# Designing a nanobody against an Aquimarina response regulator

Target, a response regulator from Aquimarina: MKTIRRILLVDDSEATIFFNKIILSKTGYADEILVAKNGLEALEIIKSGIIPEIIFLDINMPVMNGWKFLSEFQKLENVFRKTNIFLMLGSVLAAEDRAIADAIPEIKGFKGKMLSRVVMDTIMMEYFNEELTLI

Starting nanobody, numbered sequentially along the chain: EVQLVESGGGVVQPGGSLRLSCAASGFTFNSGASSWVRQAPGKGPEWVSSIKGKSGTTLYADSVKGRFTISRDNSKNTLYLQMNSLRPEDTALYYCAKEGRPDGKFRIYSSQGTLVTVSS

Folding the sequences together gives this model.
């Protein structure tokens, strides 16, 4: 089974973090689950040199929201931006926000706030399975 | 082998109290959050409360704040939930969950659950 080293959950909701950790634990895809409760905490983790293979990013957060995080993230050198970001949404993005997200190459997709086995299987197959199968 | 065994469920009248226990065994404890979760019949799981492993910080869902108290005895590796002022909507299967890395990978282990029924 293909595994990755780190996944970062960025969300201010303890309940959401708890349930997503359960799903991630059951799938076994990651060795470590990191948590940031706002964009500032997430940015500090990345600036410290910890570059998770996946970031699940909630947009609506109180201290530094996801859009502000993405703005600061794009200012970083490329070595810090080698990750796959999935936006965790409670509702459909407005057209303006969708256009912003589409312009950011590190954003690989949009997901509901609650993960599932199917979502994780799809992500791993699409972005990580090719290294196991072809190499 | 990791095991979580809970106890203390039962039938209680509204306004009553129950204390749930969850004993953990079978792994090296390296810190990690411990939680109570409940699932009412026919509904999805609902997070109730957590206690953080290192800090001991307690967190509660809004629906139980002021009525429920999470605590832990590290010497007995046991998690507790004191439930006071119980309401019919607290009726659910309650189970505990614990984070750990017994094989070097992040894991959450959960118990089977104990039924709490609040009815007049």
């Amino acid at each position: 089974m293909k595994t990755i080293r780190r996944i970062l959950l960025v969300d201010d909701s303890e309940a959401t973090i708890f349930f997503n950790k359960i799903i991630l634990s059951k799938t076994g895809y990651a060795d470590e689950i990191l948590v940031a409760k706002n964009g500032l905490e997430a940015l500090e983790i990345i600036k410290s040199g910890i570059i998770p293979e996946i970031i699940f990013l909630d947009i609506n957060m109180p201290v530094m929201n996801g859009w502000k995080f993405l703005s600061e993230f794009q200012k970083l050198e490329n070595v810090f931006r080698k990750t796959n970001i999935f936006l965790m949404l409670g509702s459909v993005l407005a057209a303006e926000d969708r256009a912003i997200a589409d312009a950011i190459p590190e954003i690989k997709g949009f997901k509901g706030k609650m993960l599932s086995r199917v979502v994780m299987d799809t992500i791993m197959m699409e972005y990580f399975n090719e290294e196991l199968t072809l190499i | 082998e990791v095991q979580l065994v809970e106890s203390g469920g039962g039938v209680v009248q509204p306004g009553g109290s129950l204390r749930l226990s969850c004993a953990a065994s079978g792994f090296t404890f390296n810190s990690g959050a411990s939680s109570w979760v409940r699932q009412a019949p026919g509904k999805g799981p609902e997070w109730v409360s957590s206690i953080k492993g290192k800090s001991g910080t307690t967190l509660y869902a809004d629906s139980v704040k002021g009525r429920f108290t999470i605590s832990r005895d590290n010497s007995k590796n046991t998690l507790y939930l004191q439930m006071n002022s119980l309401r019919p909507e607290d009726t659910a299967l309650y189970y505990c969950a614990k984070e750990g890395r017994p094989d070097g990978k992040f894991r959450i282990y959960s118990s089977q659950g104990t039924l709490v029924t609040v009815s007049s």

All structures and shifts in binding come from a computer model's assessment of each variant's interface, not from measurement.

1. Binder Phe106, in the CDR3 loop, rests against target Lys21, Ser25 and Ile33, and its backbone hydrogen-bonds to that of target Asp31. Should we expect Phe106Leu to boost binding? Prediction: No, expect a decline from the starting design. The model finds no reliable placement for the variant. Leucine is still hydrophobic, so the site may need the size and flat shape of the phenyl ring.

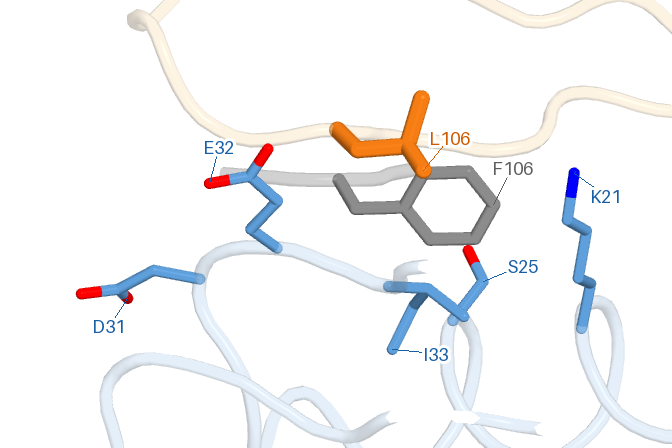
Phe106Leu is overlaid on the earlier pose, with the old side chain gray, the new one orange, and target Lys21, Ser25, Asp31, Glu32 and Ile33 blue. The close-ups each come from a single predicted structure, whose polar contacts are dashed; the discussion ignores those that don't recur across predictions.

2. Binder Gly104, also in CDR3, only grazes target Asp31. What is the binding outcome of Gly104Glu? Prediction: A large reduction. No dependable bound arrangement emerges. A negative charge near Asp31 may be repelled, or the loop may need a backbone shape that glycine adopts more easily.

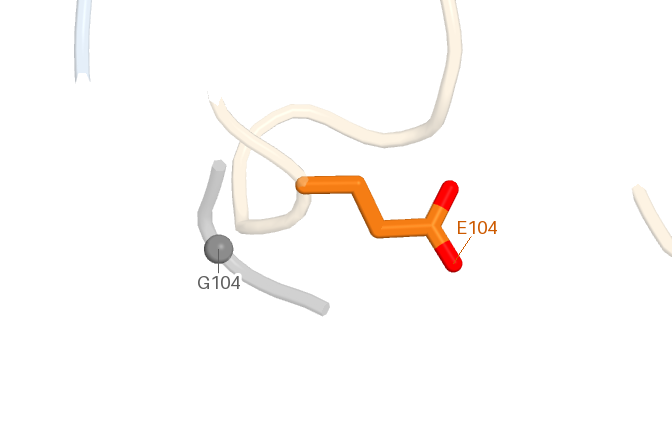
Gly104Glu is overlaid on the earlier pose, with no target residue close enough to draw.

3. Phe106Tyr adds a hydroxyl to the binder ring that meets target Lys21, Ser25 and Ile33. Is this variant likely to gain or lose affinity? Prediction: Likely to lose a great deal. Its position on the target becomes uncertain. The site may offer neither room nor a hydrogen-bond partner for a polar group at the ring's tip.

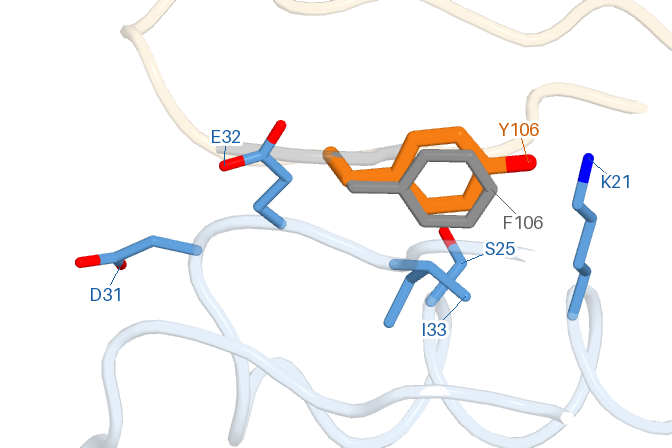
Phe106Tyr is shown with target Lys21, Ser25, Asp31, Glu32 and Ile33.

4. Binder Arg107, next along the loop, brushes target Ser25 and Gly28. Is the interaction likely to be reinforced by Arg107Glu? Prediction: No, likely badly undermined. The model cannot settle on a complex. Charge reversal could contribute, but arginine's light contacts do not explain so large a loss.

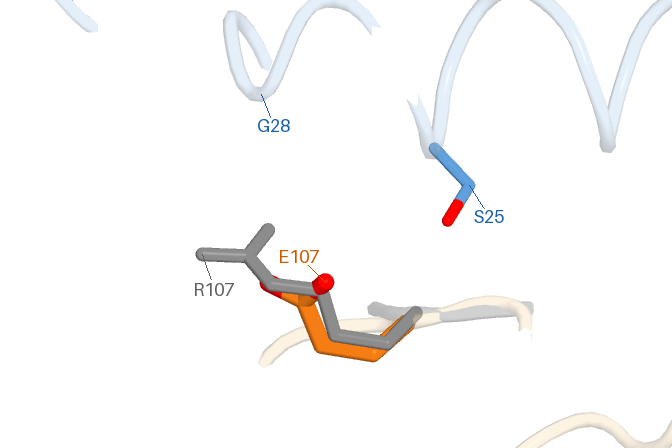
Arg107Glu is overlaid on the earlier pose beside target Ser25 and Gly28.

5. Arg107Lys keeps the positive charge where the binder skims target Ser25 and Gly28. Should we expect it to boost binding? Prediction: No, expect a steep decline. This variant also lacks a convincing placement. Charge alone appears insufficient in the starting design, and the contacts do not reveal why.

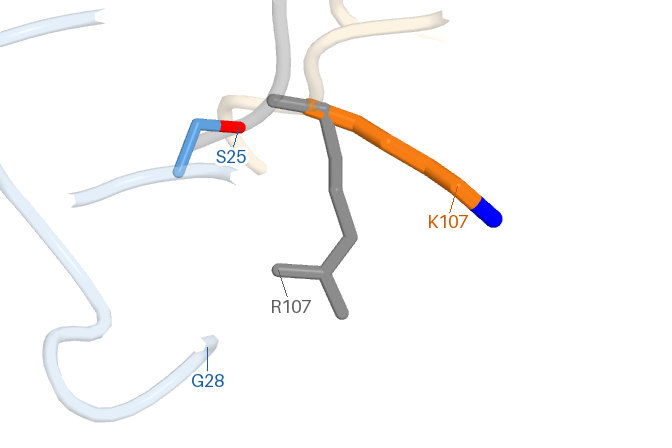
Arg107Lys is shown with target Ser25 and Gly28.

6. Binder Lys105 lies in faint contact with target loop residues Thr3, Gly28 and Asp31. What is the binding outcome of Lys105Asn? Prediction: A large reduction. The modelled complex is too uncertain to assign contacts. The shorter, neutral asparagine may give up a loose electrostatic attraction to Asp31.

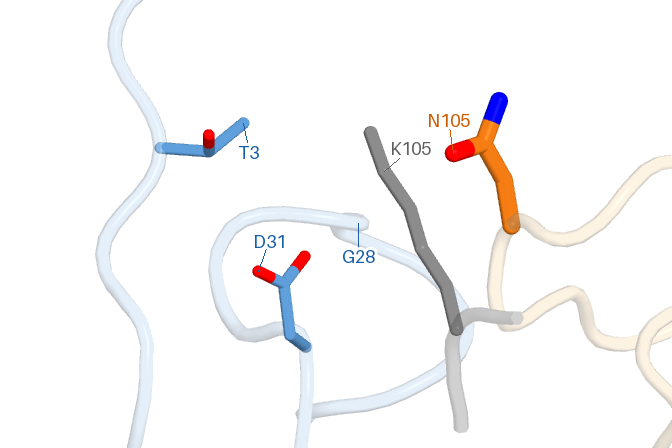
Lys105Asn is shown with target Thr3, Gly28 and Asp31.

7. Binder Ile108, late in CDR3, sits against target helix residues Lys21, Ile22 and Ser25, with a hydrogen bond from its backbone to Ser25. Is Ile108Val likely to gain or lose affinity? Prediction: Likely to gain substantially, and the change is carried forward. Valine gives up Lys21 but retains Ile22, Ser25 and the hydrogen bond, while binder Phe106 gains a backbone hydrogen bond to the backbone of target Ala30. Trimming one carbon from a branched hydrophobic side chain may let CDR3 settle more snugly against the target.

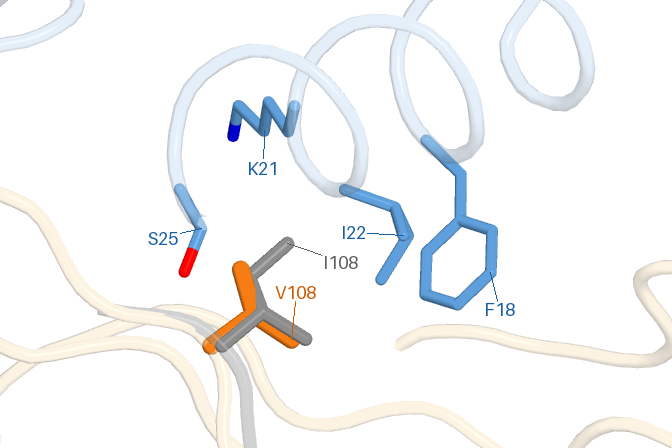
Ile108Val is shown with target Phe18, Lys21, Ile22 and Ser25.

8. In the best design so far, Phe106 touches target Lys21, Ser25 and Ile33 and pairs its backbone with target Ala30 and Asp31. Is the interaction likely to be reinforced by Phe106Thr? Prediction: No, likely severely undermined. No trustworthy binding position is found. Small, polar threonine probably cannot fill the space between the target's helix and strand.

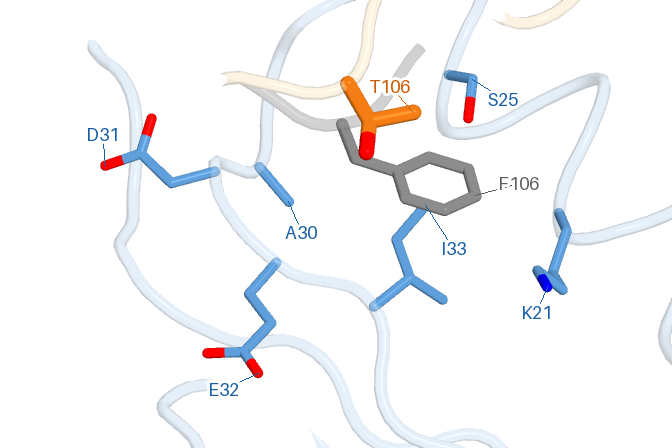
Phe106Thr is shown with target Lys21, Ser25, Ala30, Asp31, Glu32 and Ile33.

9. Binder Ser35, where CDR1 meets the framework, contacts Phe18 on the target helix. Should we expect Ser35Asn to boost binding? Prediction: Yes, a boost is likely, and Asn35 joins Val108 in the best design so far. Asparagine still meets Phe18, and binder Lys105 now rests against target Thr3. A somewhat larger polar side chain may fit the ring better and subtly adjust how the nanobody sits.

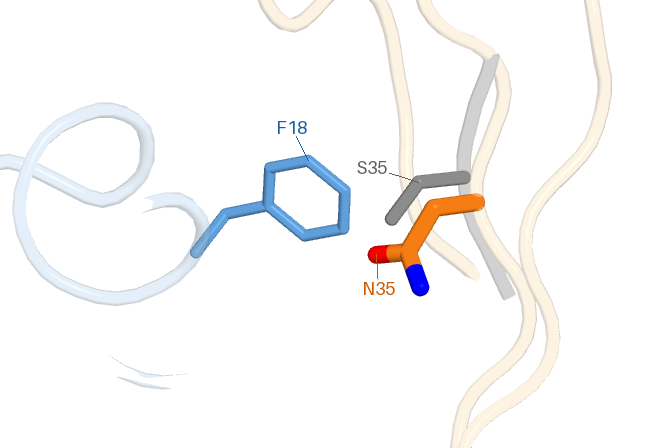
Ser35Asn is shown with target Phe18.

10. Binder Pro102, in CDR3, makes no consistent contact with the target. What is the binding outcome of Pro102Glu? Prediction: No meaningful shift, so proline stays. Glutamate finds no lasting partner either, and binder Arg101 stops packing against target Asp31 and Glu32. This suggests that neither proline's rigidity nor that packing is essential.

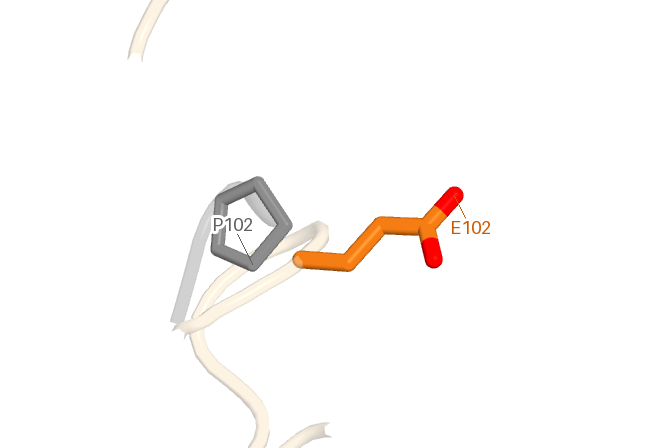
Pro102Glu is shown with no target residue near enough to draw.

11. Asn35Ile puts a hydrophobic side chain where the binder's asparagine meets target Phe18. Is the variant likely to gain or lose affinity? Prediction: Likely to lose heavily. The nanobody no longer docks convincingly. Isoleucine often suits an aromatic neighbor, but its branching near the backbone may crowd a site that accepts polar serine and asparagine.

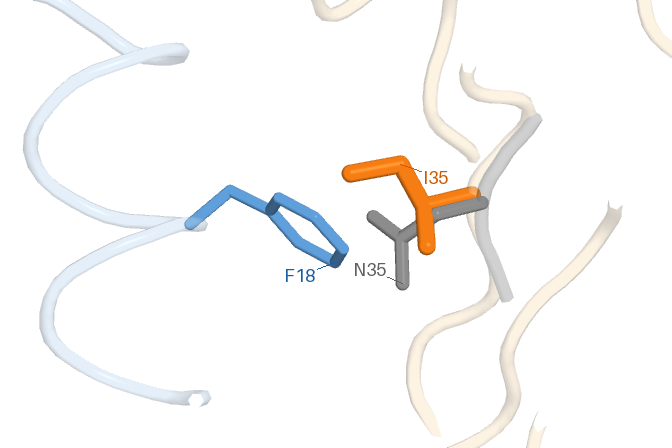
Asn35Ile is overlaid on the earlier pose beside target Phe18.

12. Phe106His places a smaller, more polar ring at the binder position touching target Lys21, Ser25 and Ile33. Is the interaction likely to be reinforced? Prediction: No, likely greatly undermined. Histidine keeps Ser25, Ile33 and the backbone hydrogen bonds with target Ala30 and Asp31, but loses Lys21. Backbone pairing seems insufficient without a hydrophobic ring that also reaches the lysine.

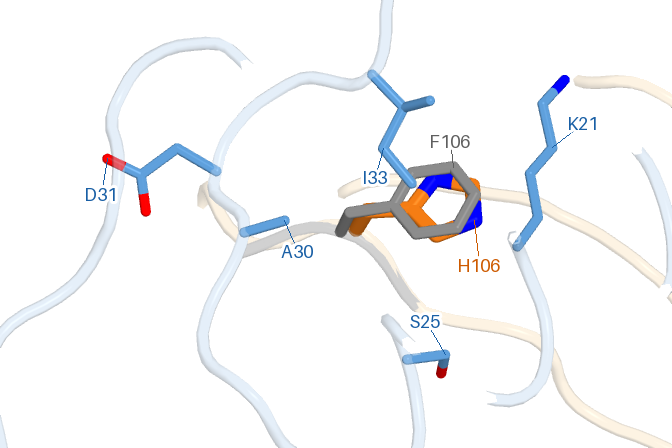
Phe106His is shown with target Lys21, Ser25, Ala30, Asp31 and Ile33.

13. Binder Arg107 still makes only glancing contact with target Ser25 and Gly28. Should we expect Arg107Pro to boost binding? Prediction: No, expect a sharp decline. The model gives no reliable complex. Proline restricts the backbone, which may disturb the hydrogen bonds made by binder residues 106 and 108 on either side.

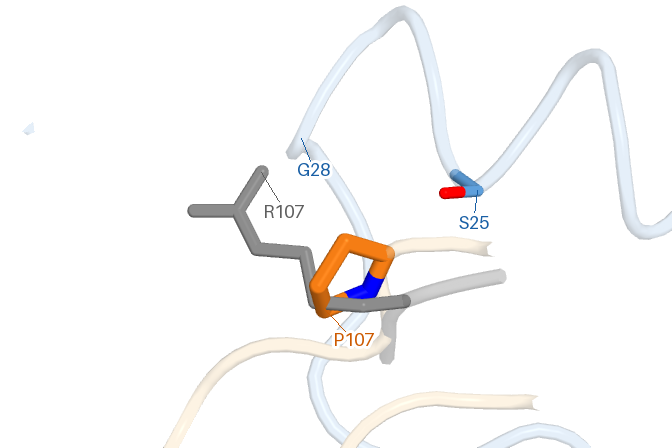
Arg107Pro is overlaid on the earlier pose beside target Ser25 and Gly28.

14. Binder Arg101, in CDR3, hydrogen-bonds to the backbone of target Asp31 and lies against Asp31 and Glu32. What is the binding outcome of Arg101Asn? Prediction: No meaningful shift, so arginine stays. Asparagine preserves the hydrogen bond without the packing, and binder Lys105 no longer rests on target Thr3. The hydrogen bond seems to matter more than arginine's length or charge.

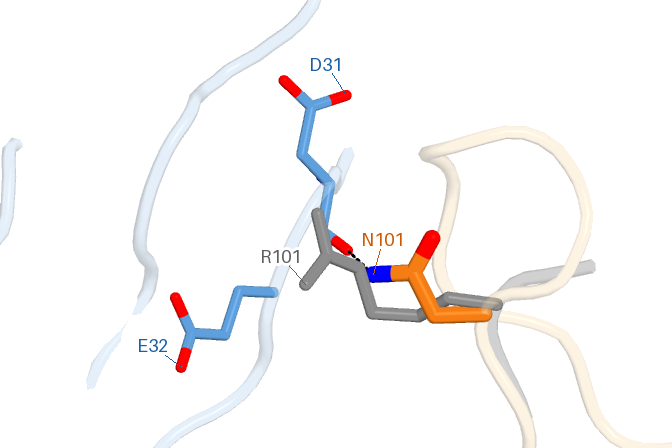
Arg101Asn is shown with target Asp31 and Glu32.

15. Phe106Arg replaces the binder ring beside target Lys21, Ser25 and Ile33 with a long, charged side chain. Is it likely to gain or lose affinity? Prediction: Likely to lose a great deal. The bound position is left in doubt. A positive charge is probably a poor match for both Lys21 and hydrophobic Ile33.

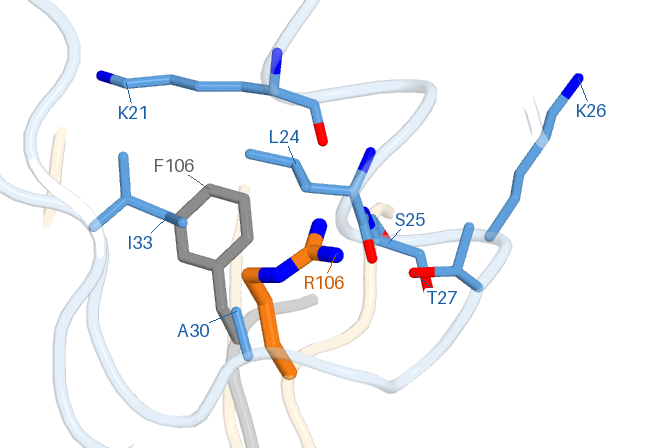
Phe106Arg is overlaid on the earlier pose among target residues including Lys21, Ser25, Ala30 and Ile33.

16. The binder now carries Asn35 and Val108, and its Arg107 lightly touches target Ser25 and Gly28. Is the interaction likely to be reinforced by Arg107Lys in this setting? Prediction: No, likely left as is, and arginine is retained. Lysine just grazes Ser25. The same change brings a large predicted loss in trial 5, so a better-seated interface may absorb a disturbance that the starting design cannot.

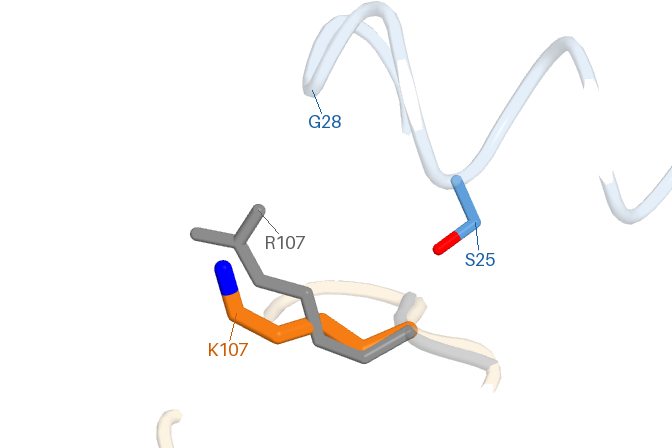
Arg107Lys is shown beside target Ser25 and Gly28.

17. Binder Arg101 leans on target Asp31 and Glu32 and hydrogen-bonds to the Asp31 backbone. Should we expect Arg101Leu to boost binding? Prediction: No, expect a large decline. Leucine scarcely reaches Asp31, and its side chain cannot form the hydrogen bond. Since asparagine keeps that bond and is tolerated, its loss is the likely cause.

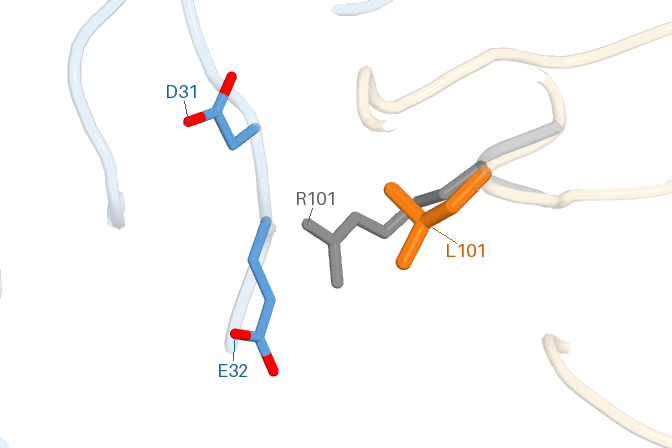
Arg101Leu is shown with target Asp31 and Glu32.

The best design overall carries Ser35Asn and Ile108Val: EVQLVESGGGVVQPGGSLRLSCAASGFTFNSGASNWVRQAPGKGPEWVSSIKGKSGTTLYADSVKGRFTISRDNSKNTLYLQMNSLRPEDTALYYCAKEGRPDGKFRVYSSQGTLVTVSS

It is predicted to bind far better than the starting nanobody, with moderate confidence in the modelled interface.

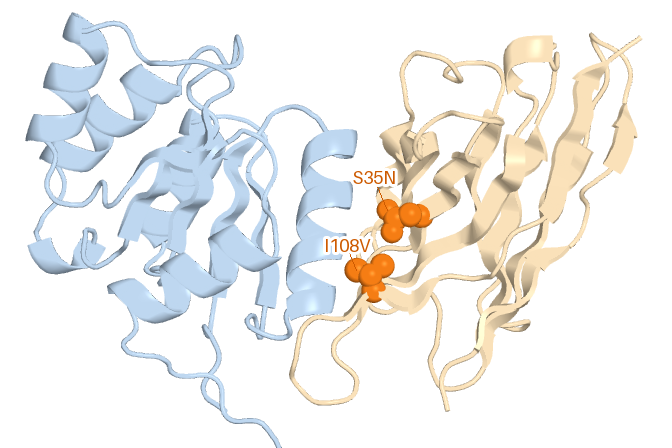
The final complex has the target in pale blue, the binder in pale orange, and the changed side chains Asn35 and Val108 as orange spheres.

What does this target want from a binder? The predictions favor a largely hydrophobic surface over its helix. Binder Asn35, Val37, Trp47 and Ala97 surround target Phe18, binder Pro45 and Trp47 meet target Phe19, and binder Trp47 and Leu59 reach target Glu14. Of these binder positions only 35 is varied, and it favors asparagine over serine, with isoleucine to be avoided.

In CDR3, the predictions favor phenylalanine at 106, spanning target Lys21, Ser25 and Ile33 while its backbone pairs with target Ala30 and Asp31. They also favor compact valine at 108 against target Ile22 and Ser25, and a hydrogen-bond donor at 101, arginine or asparagine, for the target's Asp31 backbone. Binder Glu99 adds a modelled salt bridge to target Lys21, though its contribution is untested.

The predictions argue against replacing binder Phe106, and against leucine at 101, glutamate at 104, asparagine at 105, and glutamate or proline at 107. Even lightly contacting loop residues deserve caution, and tolerance for a conservative change can depend on the rest of the design.